Mutating a helical minibinder against an anti-anti-sigma factor

The target, an anti-anti-sigma regulatory factor from Methylogaea oryzae (possibly one domain of it): MGFIGRISKFESADKNTLFVRVHSRFDFRLQREFRAACHVRRYRRYVIDLGGIDCIDSAALGMLMLLYRHAGEDRRAIALIQCGSEVLEILRIARFGQFFEIAGLDAPGERSEDRSLCFAV

The starting binder, 88 residues long: MSEKEKFIKEAERMLAELEEALEKAEELDEEEEERLFAKFYESFFRHWIKYIKEFEDDDEDELKELFKLFIKFFQKLDKYFDDEDDDD

Here is the predicted structure of the unmutated complex.
Amino acid sequence: MGFIGRISKFESADKNTLFVRVHSRFDFRLQREFRAACHVRRYRRYVIDLGGIDCIDSAALGMLMLLYRHAGEDRRAIALIQCGSEVLEILRIARFGQFFEIAGLDAPGERSEDRSLCFAV
Amino acid sequence: MSEKEKFIKEAERMLAELEEALEKAEELDEEEEERLFAKFYESFFRHWIKYIKEFEDDDEDELKELFKLFIKFFQKLDKYFDDEDDDD
């Protein structure tokens, strides 16, 4: 087990849920690896941990949209968790909450350090 | 033509441009391809955000239809990479 891979995955004990964590930049270069991790079969539920990234770009949003279709177009099938405030804001602007369950850090609404977006939208 | 129809028509035009670019992508090196495709992703997402801002009270069904068009666009990009990597 090393840190060569940019994505970690494991199954729940009942094998109905796939847990995925993105460890690097979530951008276009991960497309093949993300597909290989998530699209090899259909799970009842996907939990995508975005706690290791501080930004998300348009290609990553596209990858999530493709997963939504793969999972049966059910907004309860995919949870995006551990979203930082910048990622949460991007997902909110894009209205991805209509297609995904989204959970992040419960920020009190005050921003103390990170105030920049990774890209303009 | 309604404002919503203009947005859908533009998205369809962007998809046609992608299809034409894919026919020529074999002449590009890998870094040129990545830059080109990143720009297409960016363009479609910006168009998505512009639509949402313009039609904030849009019907859920219309938003889903535009979302499905964007999925089709991203499927073409994803399939291109699979075909390129599987030709060996």

The site is mostly helical. On the target, Phe28 sits among Arg29, Gln31, Arg32 and Arg35 at one end. Ser58, Ala59, Leu61, Gly62, Met65 and Leu66 form the middle, with Tyr68 and Arg69 alongside, and Ile93, Ala94, Arg95, Phe96 and Phe99 lie beyond. The binder covers this surface with its second and third helices. Every structure and outcome here comes from prediction, and no binding was measured. Mutations always refer to the binder, and each round builds on the current lead and is compared with it.

Round 1, Glu34Lys+Leu77Ile, comes out behind the starting design in the prediction. Lys34 still rests against target Phe28 but cannot keep the glutamate's salt bridge to target Arg29, which may contribute to the loss. Either side chain at 77 only grazes target Gln31.

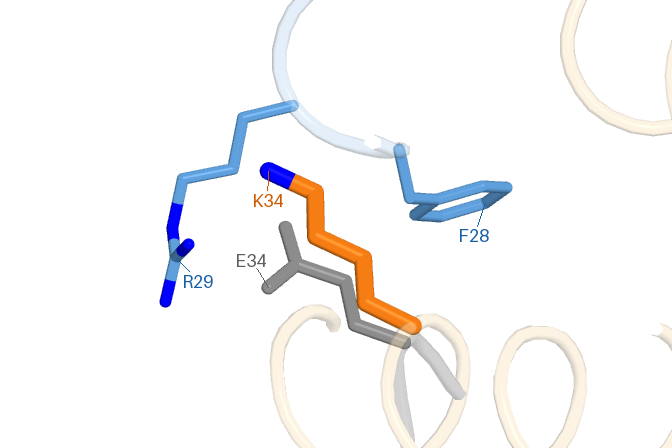
Glu34Lys beside target Phe28 and Arg29, with the old side chain gray, the new one orange and target residues blue. Only one of the repeated predictions is pictured each time, with dashes for its possible hydrogen bonds; the description keeps to bonds found in a majority of the models.

Round 2, Ile49Phe+Phe55Ile+Glu56Pro+Asp78Glu, gives a predicted gain and becomes the current lead. Phe49 keeps the contacts with target Ile93 and Ala94 and also reaches Leu61, plausibly filling this hydrophobic patch better. The backbone hydrogen bond to target Arg95 passes from position 56 to 55, while Glu78 gives up the aspartate's bonds to target Gln31 and Arg35. The binder also shifts, so no single mutation can take the credit.

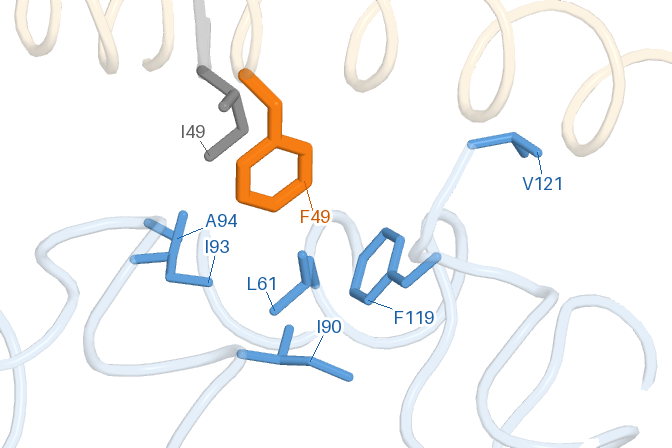
Ile49Phe with target Leu61, Ile90, Ile93, Ala94 and Phe119.

For round 3, Glu33Leu+Gln75Met, the predicted effect is negative. Leu33 merely brushes target Phe28, and position 75 trades target Arg69 for Leu66. The binder moves, and its Arg35 and Ala38 leave target Phe28, perhaps costing more than the added hydrophobic groups return.

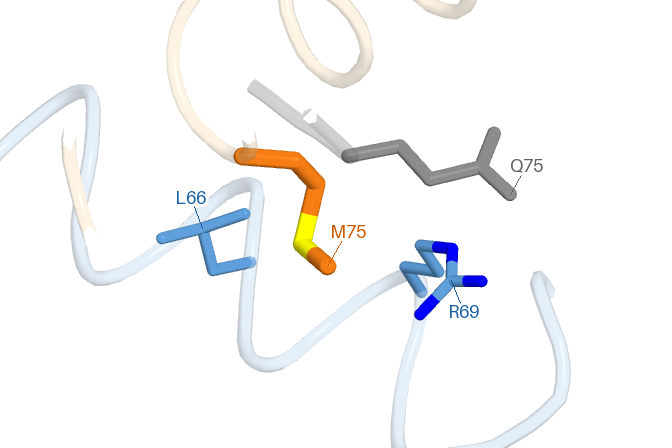
Gln75Met with target Leu66 and Arg69.

Round 4, Glu34Val+Phe49Met+Phe74Val+Asp82Lys, is expected to be a weaker binder. In a shifted pose, Val34 meets target Phe28 instead of Gln31. Met49 loses target Leu61 and Ala94, Val74 loses target Gly62, and Lys82 brings a positive charge close to target Arg35. Thinner packing and repulsion are both plausible causes.

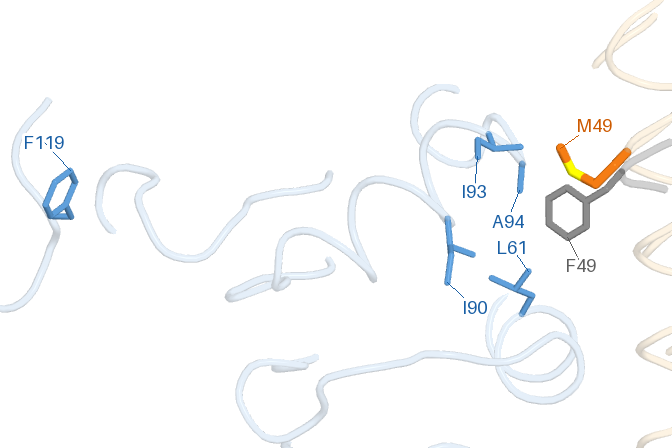
Phe49Met with target Leu61, Ile90, Ile93, Ala94 and Phe119.

Round 5, Glu33Leu+Glu34Ile, brings a predicted loss. Leu33 finds no lasting partner, and Ile34 moves from target Gln31 to Phe28. As the binder repositions, its Glu30 leaves target Arg32. Removing two acids near the target's arginines may weaken the attraction at this end.

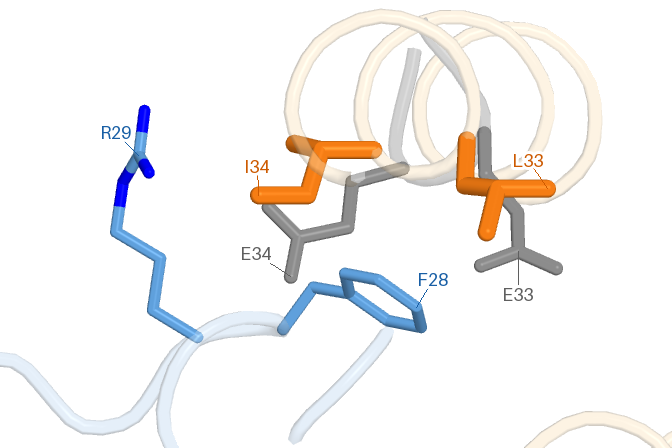
Glu33Leu+Glu34Ile near target Phe28 and Arg29, with the old binder laid onto the new pose.

In round 6, Glu31Lys+Glu34Ile falls behind in the prediction. Position 31 stays clear of the target, while Ile34 lies against target Phe28 and Arg29. Binder Phe37 and Tyr41 replace binder Arg35 and Ala38 on that phenylalanine. The contacts are rearranged, and the binder's loss of negative charge may again matter.

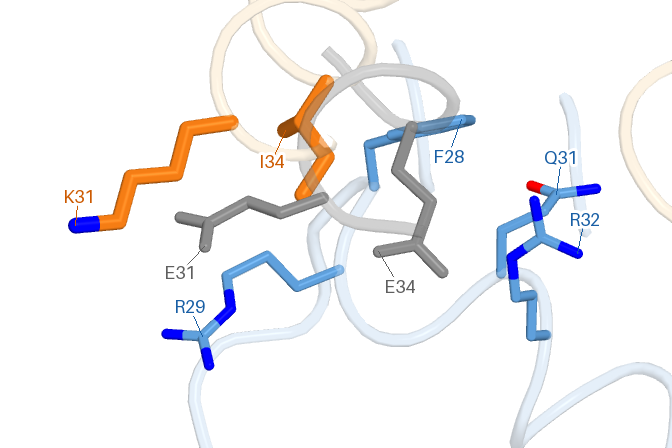
Glu31Lys+Glu34Ile with target Phe28, Arg29, Gln31 and Arg32.

Round 7, Ala38Thr, leaves the prediction about level, and the current lead stays. The larger, branched threonine only skims target Phe28, where alanine sat against it. The binder shifts, restoring the salt bridge from its Glu34 to target Arg29 but parting its Phe49 from target Leu61, so gains and losses may cancel.

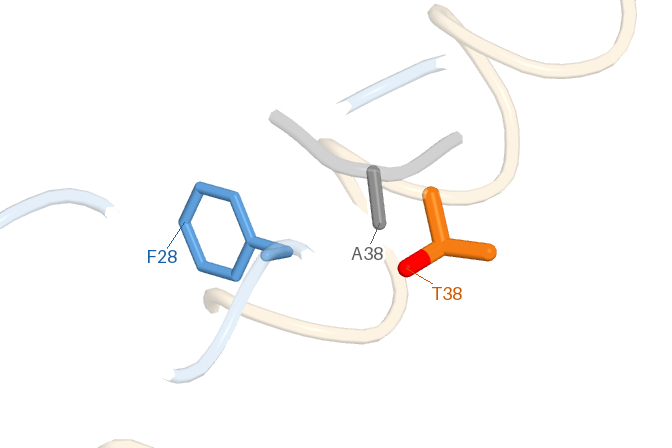
Ala38Thr beside target Phe28.

Round 8, Ala38Leu+Glu42Arg+Leu63Gln+Tyr80Gly, produces a large predicted loss. Previously Ala38 touched target Phe28, Glu42 grazed target Ser58, Leu63 lay against target Arg95 and Tyr80 had no stable contact. The variant cannot be placed reliably, so its contacts are unknown. Crowding at 38 or a helix loosened by glycine are possible explanations.

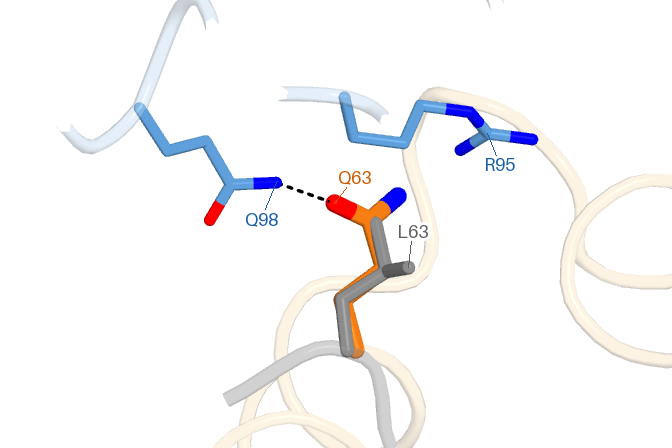
Leu63Gln with target Arg95 and Gln98.

With Arg35Ile+Glu78Met in round 9, the predicted effect is negative. Binder Arg35 had packed against target Phe28, which the shorter isoleucine no longer does. Met78 settles on target Gln31 and Arg35, whereas the glutamate lightly touched target Leu66 and Arg69. Extra packing apparently fails to repay the lost ring contact or the lost acid.

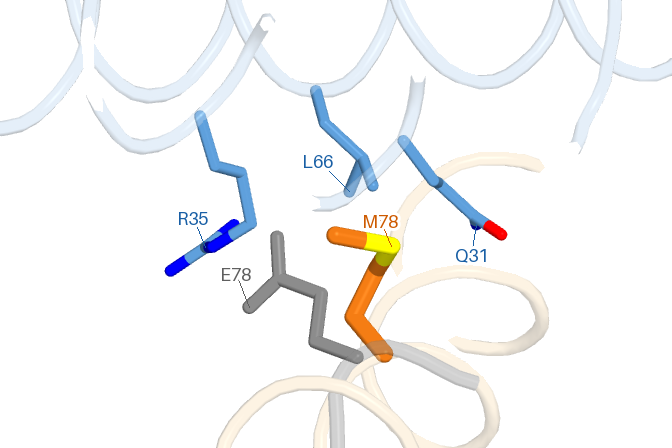
Glu78Met with target Gln31, Arg35 and Leu66, the old binder laid onto the new pose.

Round 10, Lys64Asn, comes out ahead in the prediction and is carried forward. Neither residue holds a contact with the target, so the interface does not explain the gain. Removing a positive charge might suit this arginine-rich site, but that is conjecture.

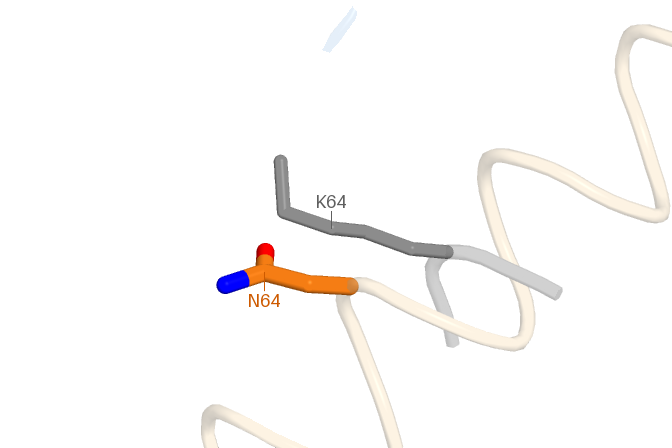
Lys64Asn, with no target residue close enough to be drawn.

Round 11, Glu42Gln+Phe45Tyr, is expected to bind more weakly. Position 42 stays at the fringe of target Ser58. Phe45 reached target Ser58, Leu61, Gly62 and Phe96, but Tyr45 keeps only the first two, and the binder shifts. The added hydroxyl probably fits poorly in this tight, largely nonpolar spot.

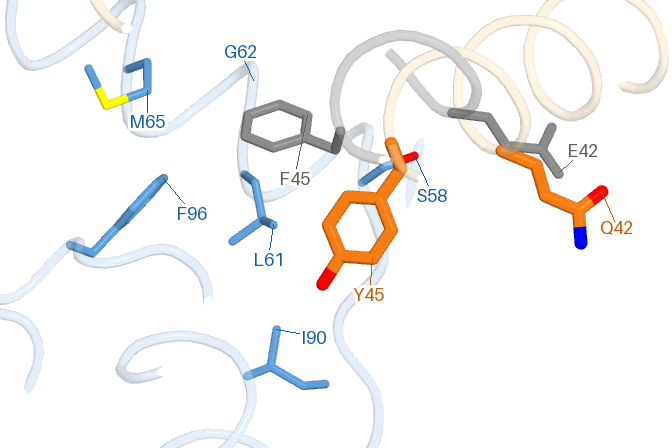
Glu42Gln+Phe45Tyr with target Ser58, Leu61, Gly62 and Phe96.

A predicted loss follows Phe67Met+Ile71Glu in round 12. Met67 retains target Gln98 and Phe99 but loses Arg95. Glu71 hydrogen-bonds to target Tyr68, yet gives up the isoleucine's contact with target Phe99 and approaches the like-charged target Glu73. The new bond seems a poor exchange for hydrophobic cover.

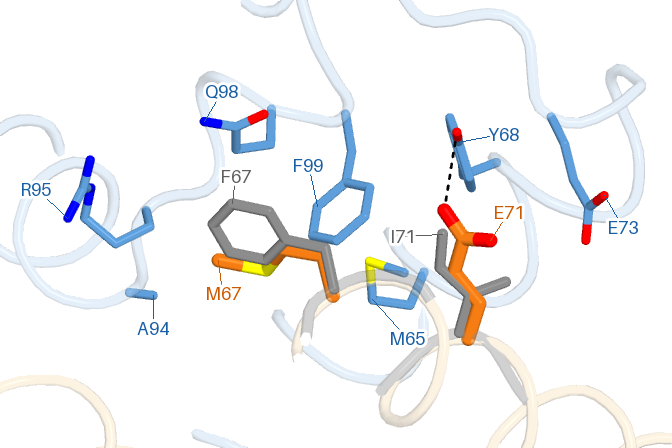
Phe67Met+Ile71Glu with target Tyr68, Glu73, Arg95, Gln98 and Phe99.

Round 13, Phe70Leu+Phe74Val, is expected to be a stronger binder and becomes the current lead. Leu70 keeps target Met65 and Phe99 while losing Phe96, and Val74 keeps target Met65 and Leu66 while losing Gly62. Contacts alone do not explain this, though smaller side chains may let the helix seat more comfortably. Phe74Val was also in round 4, so a losing combination need not condemn each of its members.

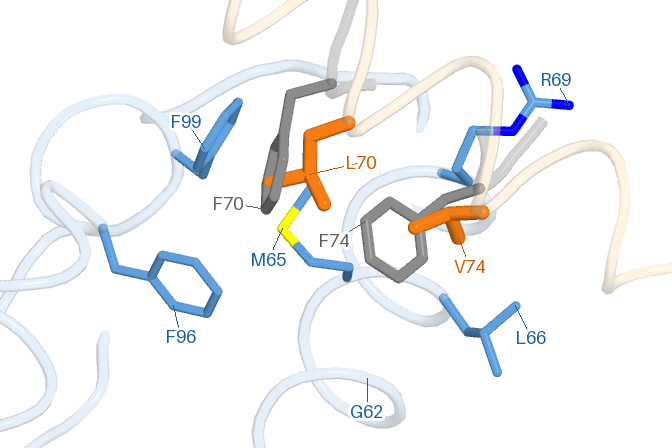
Phe70Leu+Phe74Val with target Gly62, Met65, Leu66, Phe96 and Phe99.

In round 14, Ile52Val+Asp83Lys comes out behind in the prediction. Val52 still touches target Arg95, but the backbone hydrogen bond to it disappears. Asp83 had a salt bridge with target Arg35, and the lysine makes no lasting contact. Either lost bond could be responsible.

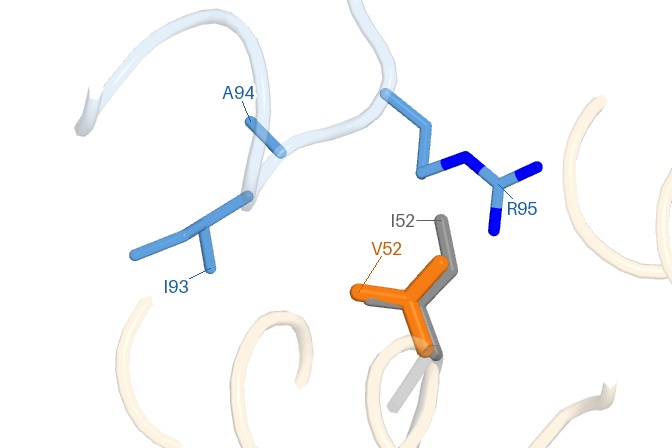
Ile52Val with target Ile93, Ala94 and Arg95.

For round 15, Lys53Arg+Glu78Leu, the predicted effect is strongly negative. Lys53 had no regular partner, whereas Glu78 by now formed a salt bridge with target Arg69, which leucine cannot make. No dependable binding arrangement emerges. The missing acid is the likelier cause, although it is not isolated and the loss with Met78 was milder.

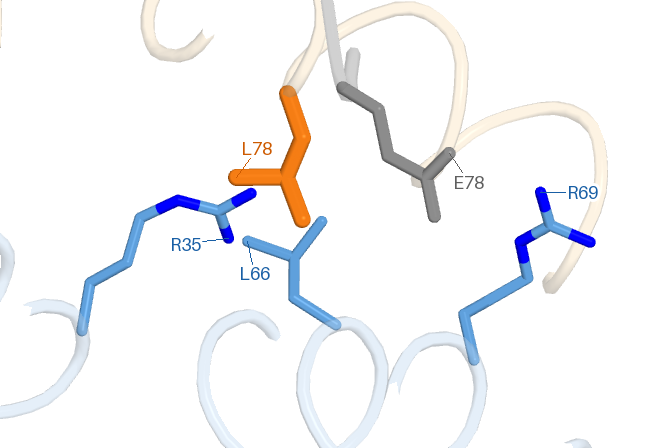
Glu78Leu near target Arg35, Leu66 and Arg69, with the variant laid onto the earlier design's pose.

Round 16, Tyr41Phe+Ile52Ala+Leu70Gln+Gln75Glu, registers a predicted loss. Phe41 preserves the contacts with target Ser58, Ala59 and Gly62, and Glu75 adds a salt bridge to target Arg69. However, Ala52 keeps only its backbone bond to target Arg95, and Gln70 puts a polar amide against target Met65 and Phe99. Those two changes may outweigh the new ion pair.

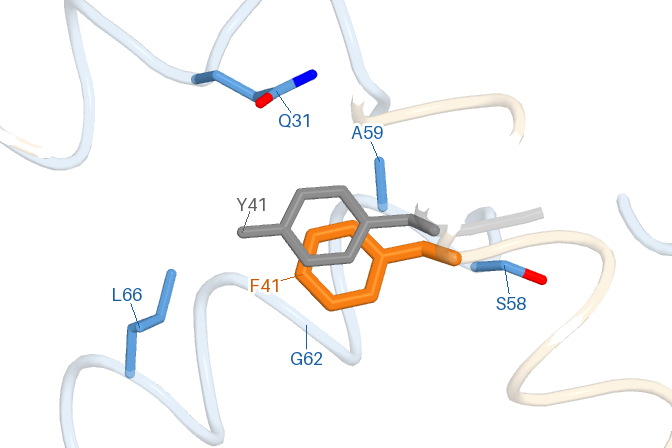
Tyr41Phe with target Gln31, Ser58, Ala59, Gly62 and Leu66.

Round 17, Glu30Asp+Glu42Ala+Leu70Phe+Val74Ala, trails the current lead in the prediction. Asp30 keeps the salt bridge to target Arg32 without the packing, and position 42 still only skims target Ser58. Phe70 swaps target Phe99 for Gly62, Ala74 loses target Met65, and binder Phe67 and Ile71 also shed contacts. The third helix appears to fit less well.

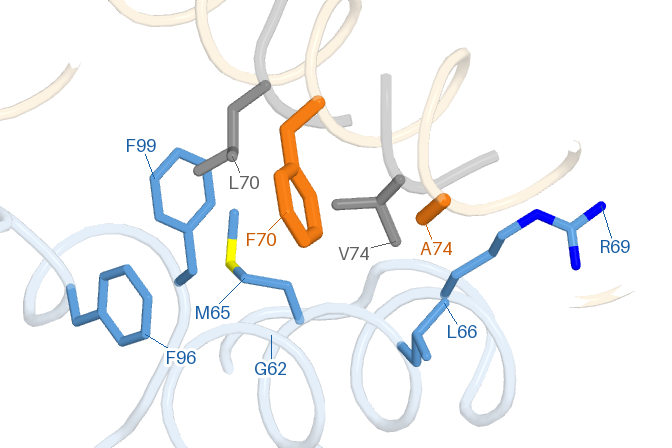
Leu70Phe+Val74Ala with target Gly62, Met65, Leu66 and Phe99.

Round 18, Trp48Tyr+Ile71Leu, yields a predicted gain and takes over as the current lead. Like the tryptophan, Tyr48 packs against target Ala94 and hydrogen-bonds to its backbone. Leu71 keeps target Tyr68 and Phe99 and adds Met65 and Arg69. Its broader reach is the more visible explanation, though the two mutations are not tested separately.

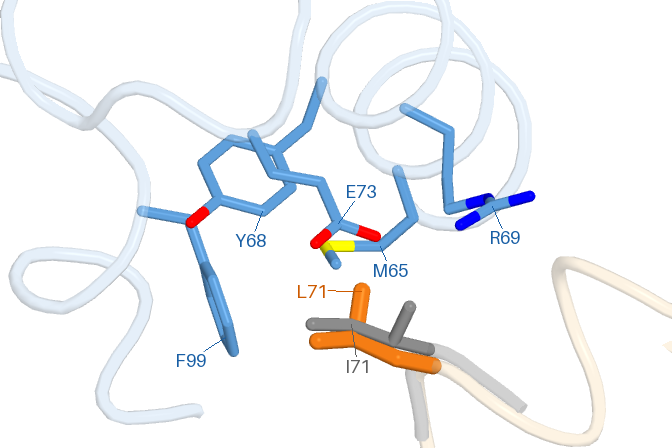
Ile71Leu with target Met65, Tyr68, Arg69 and Phe99.

Round 19, Ile8Glu+Phe49Val+Leu69Val+Phe73Gln, is expected to be a weaker binder. Phe49 spanned target Leu61, Ile93, Ala94 and Phe119, but valine reaches only Ile93, and the binder shifts. The other three positions have no stable target contact, although replacing their hydrophobic side chains could disturb the binder's own fold.

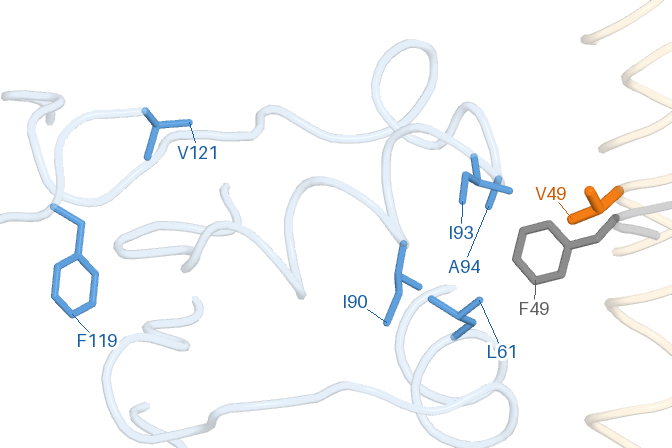
Phe49Val with target Leu61, Ile93, Ala94 and Phe119.

The best design is the one from round 18, which comes out far ahead of the start in the prediction and has a confidently modelled interface. It carries Trp48Tyr+Ile49Phe+Phe55Ile+Glu56Pro+Lys64Asn+Phe70Leu+Ile71Leu+Phe74Val+Asp78Glu.

Its sequence: MSEKEKFIKEAERMLAELEEALEKAEELDEEEEERLFAKFYESFFRHYFKYIKEIPDDDEDELNELFKLLLKFVQKLEKYFDDEDDDD

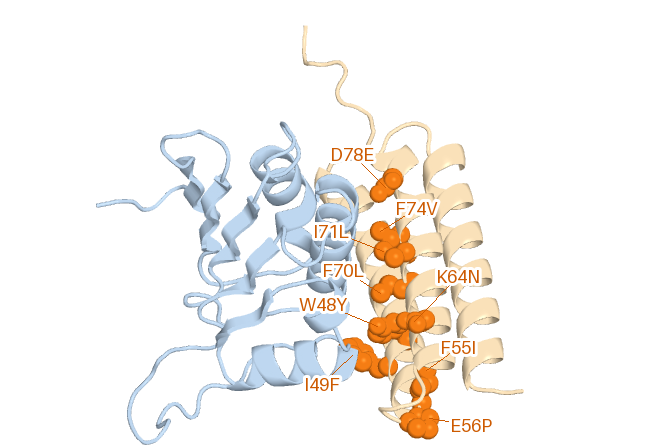
The final complex, with the target pale blue, the binder pale orange and side chains that differ from the start as orange spheres.

The predictions favor a hydrophobic center with acidic edges, though most evidence comes from combined mutations. On the binder's second helix, they favor Tyr41 over target Ser58, Ala59 and Gly62, phenylalanines at 45 and 49 around target Leu61, a ring at 48 that can hydrogen-bond to the backbone of target Ala94, and Ile52 against target Arg95. On the third helix, they favor Phe67 against target Phe99, with the medium-sized aliphatic residues Leu70, Leu71 and Val74 around target Met65.

At the edges, binder Glu30 and Glu33 pair with target Arg32, binder Asp57 with target Arg95, and binder Glu78 with target Arg69. Binder Arg35 and the small Ala38 cover target Phe28, with Glu34 preferred alongside. The predictions argue against replacing the acids at 34 or 78 with hydrophobic residues, putting lysines near the target's arginines, adding polar groups at 45, 70 or 71, and shrinking the side chains at 49 or 52.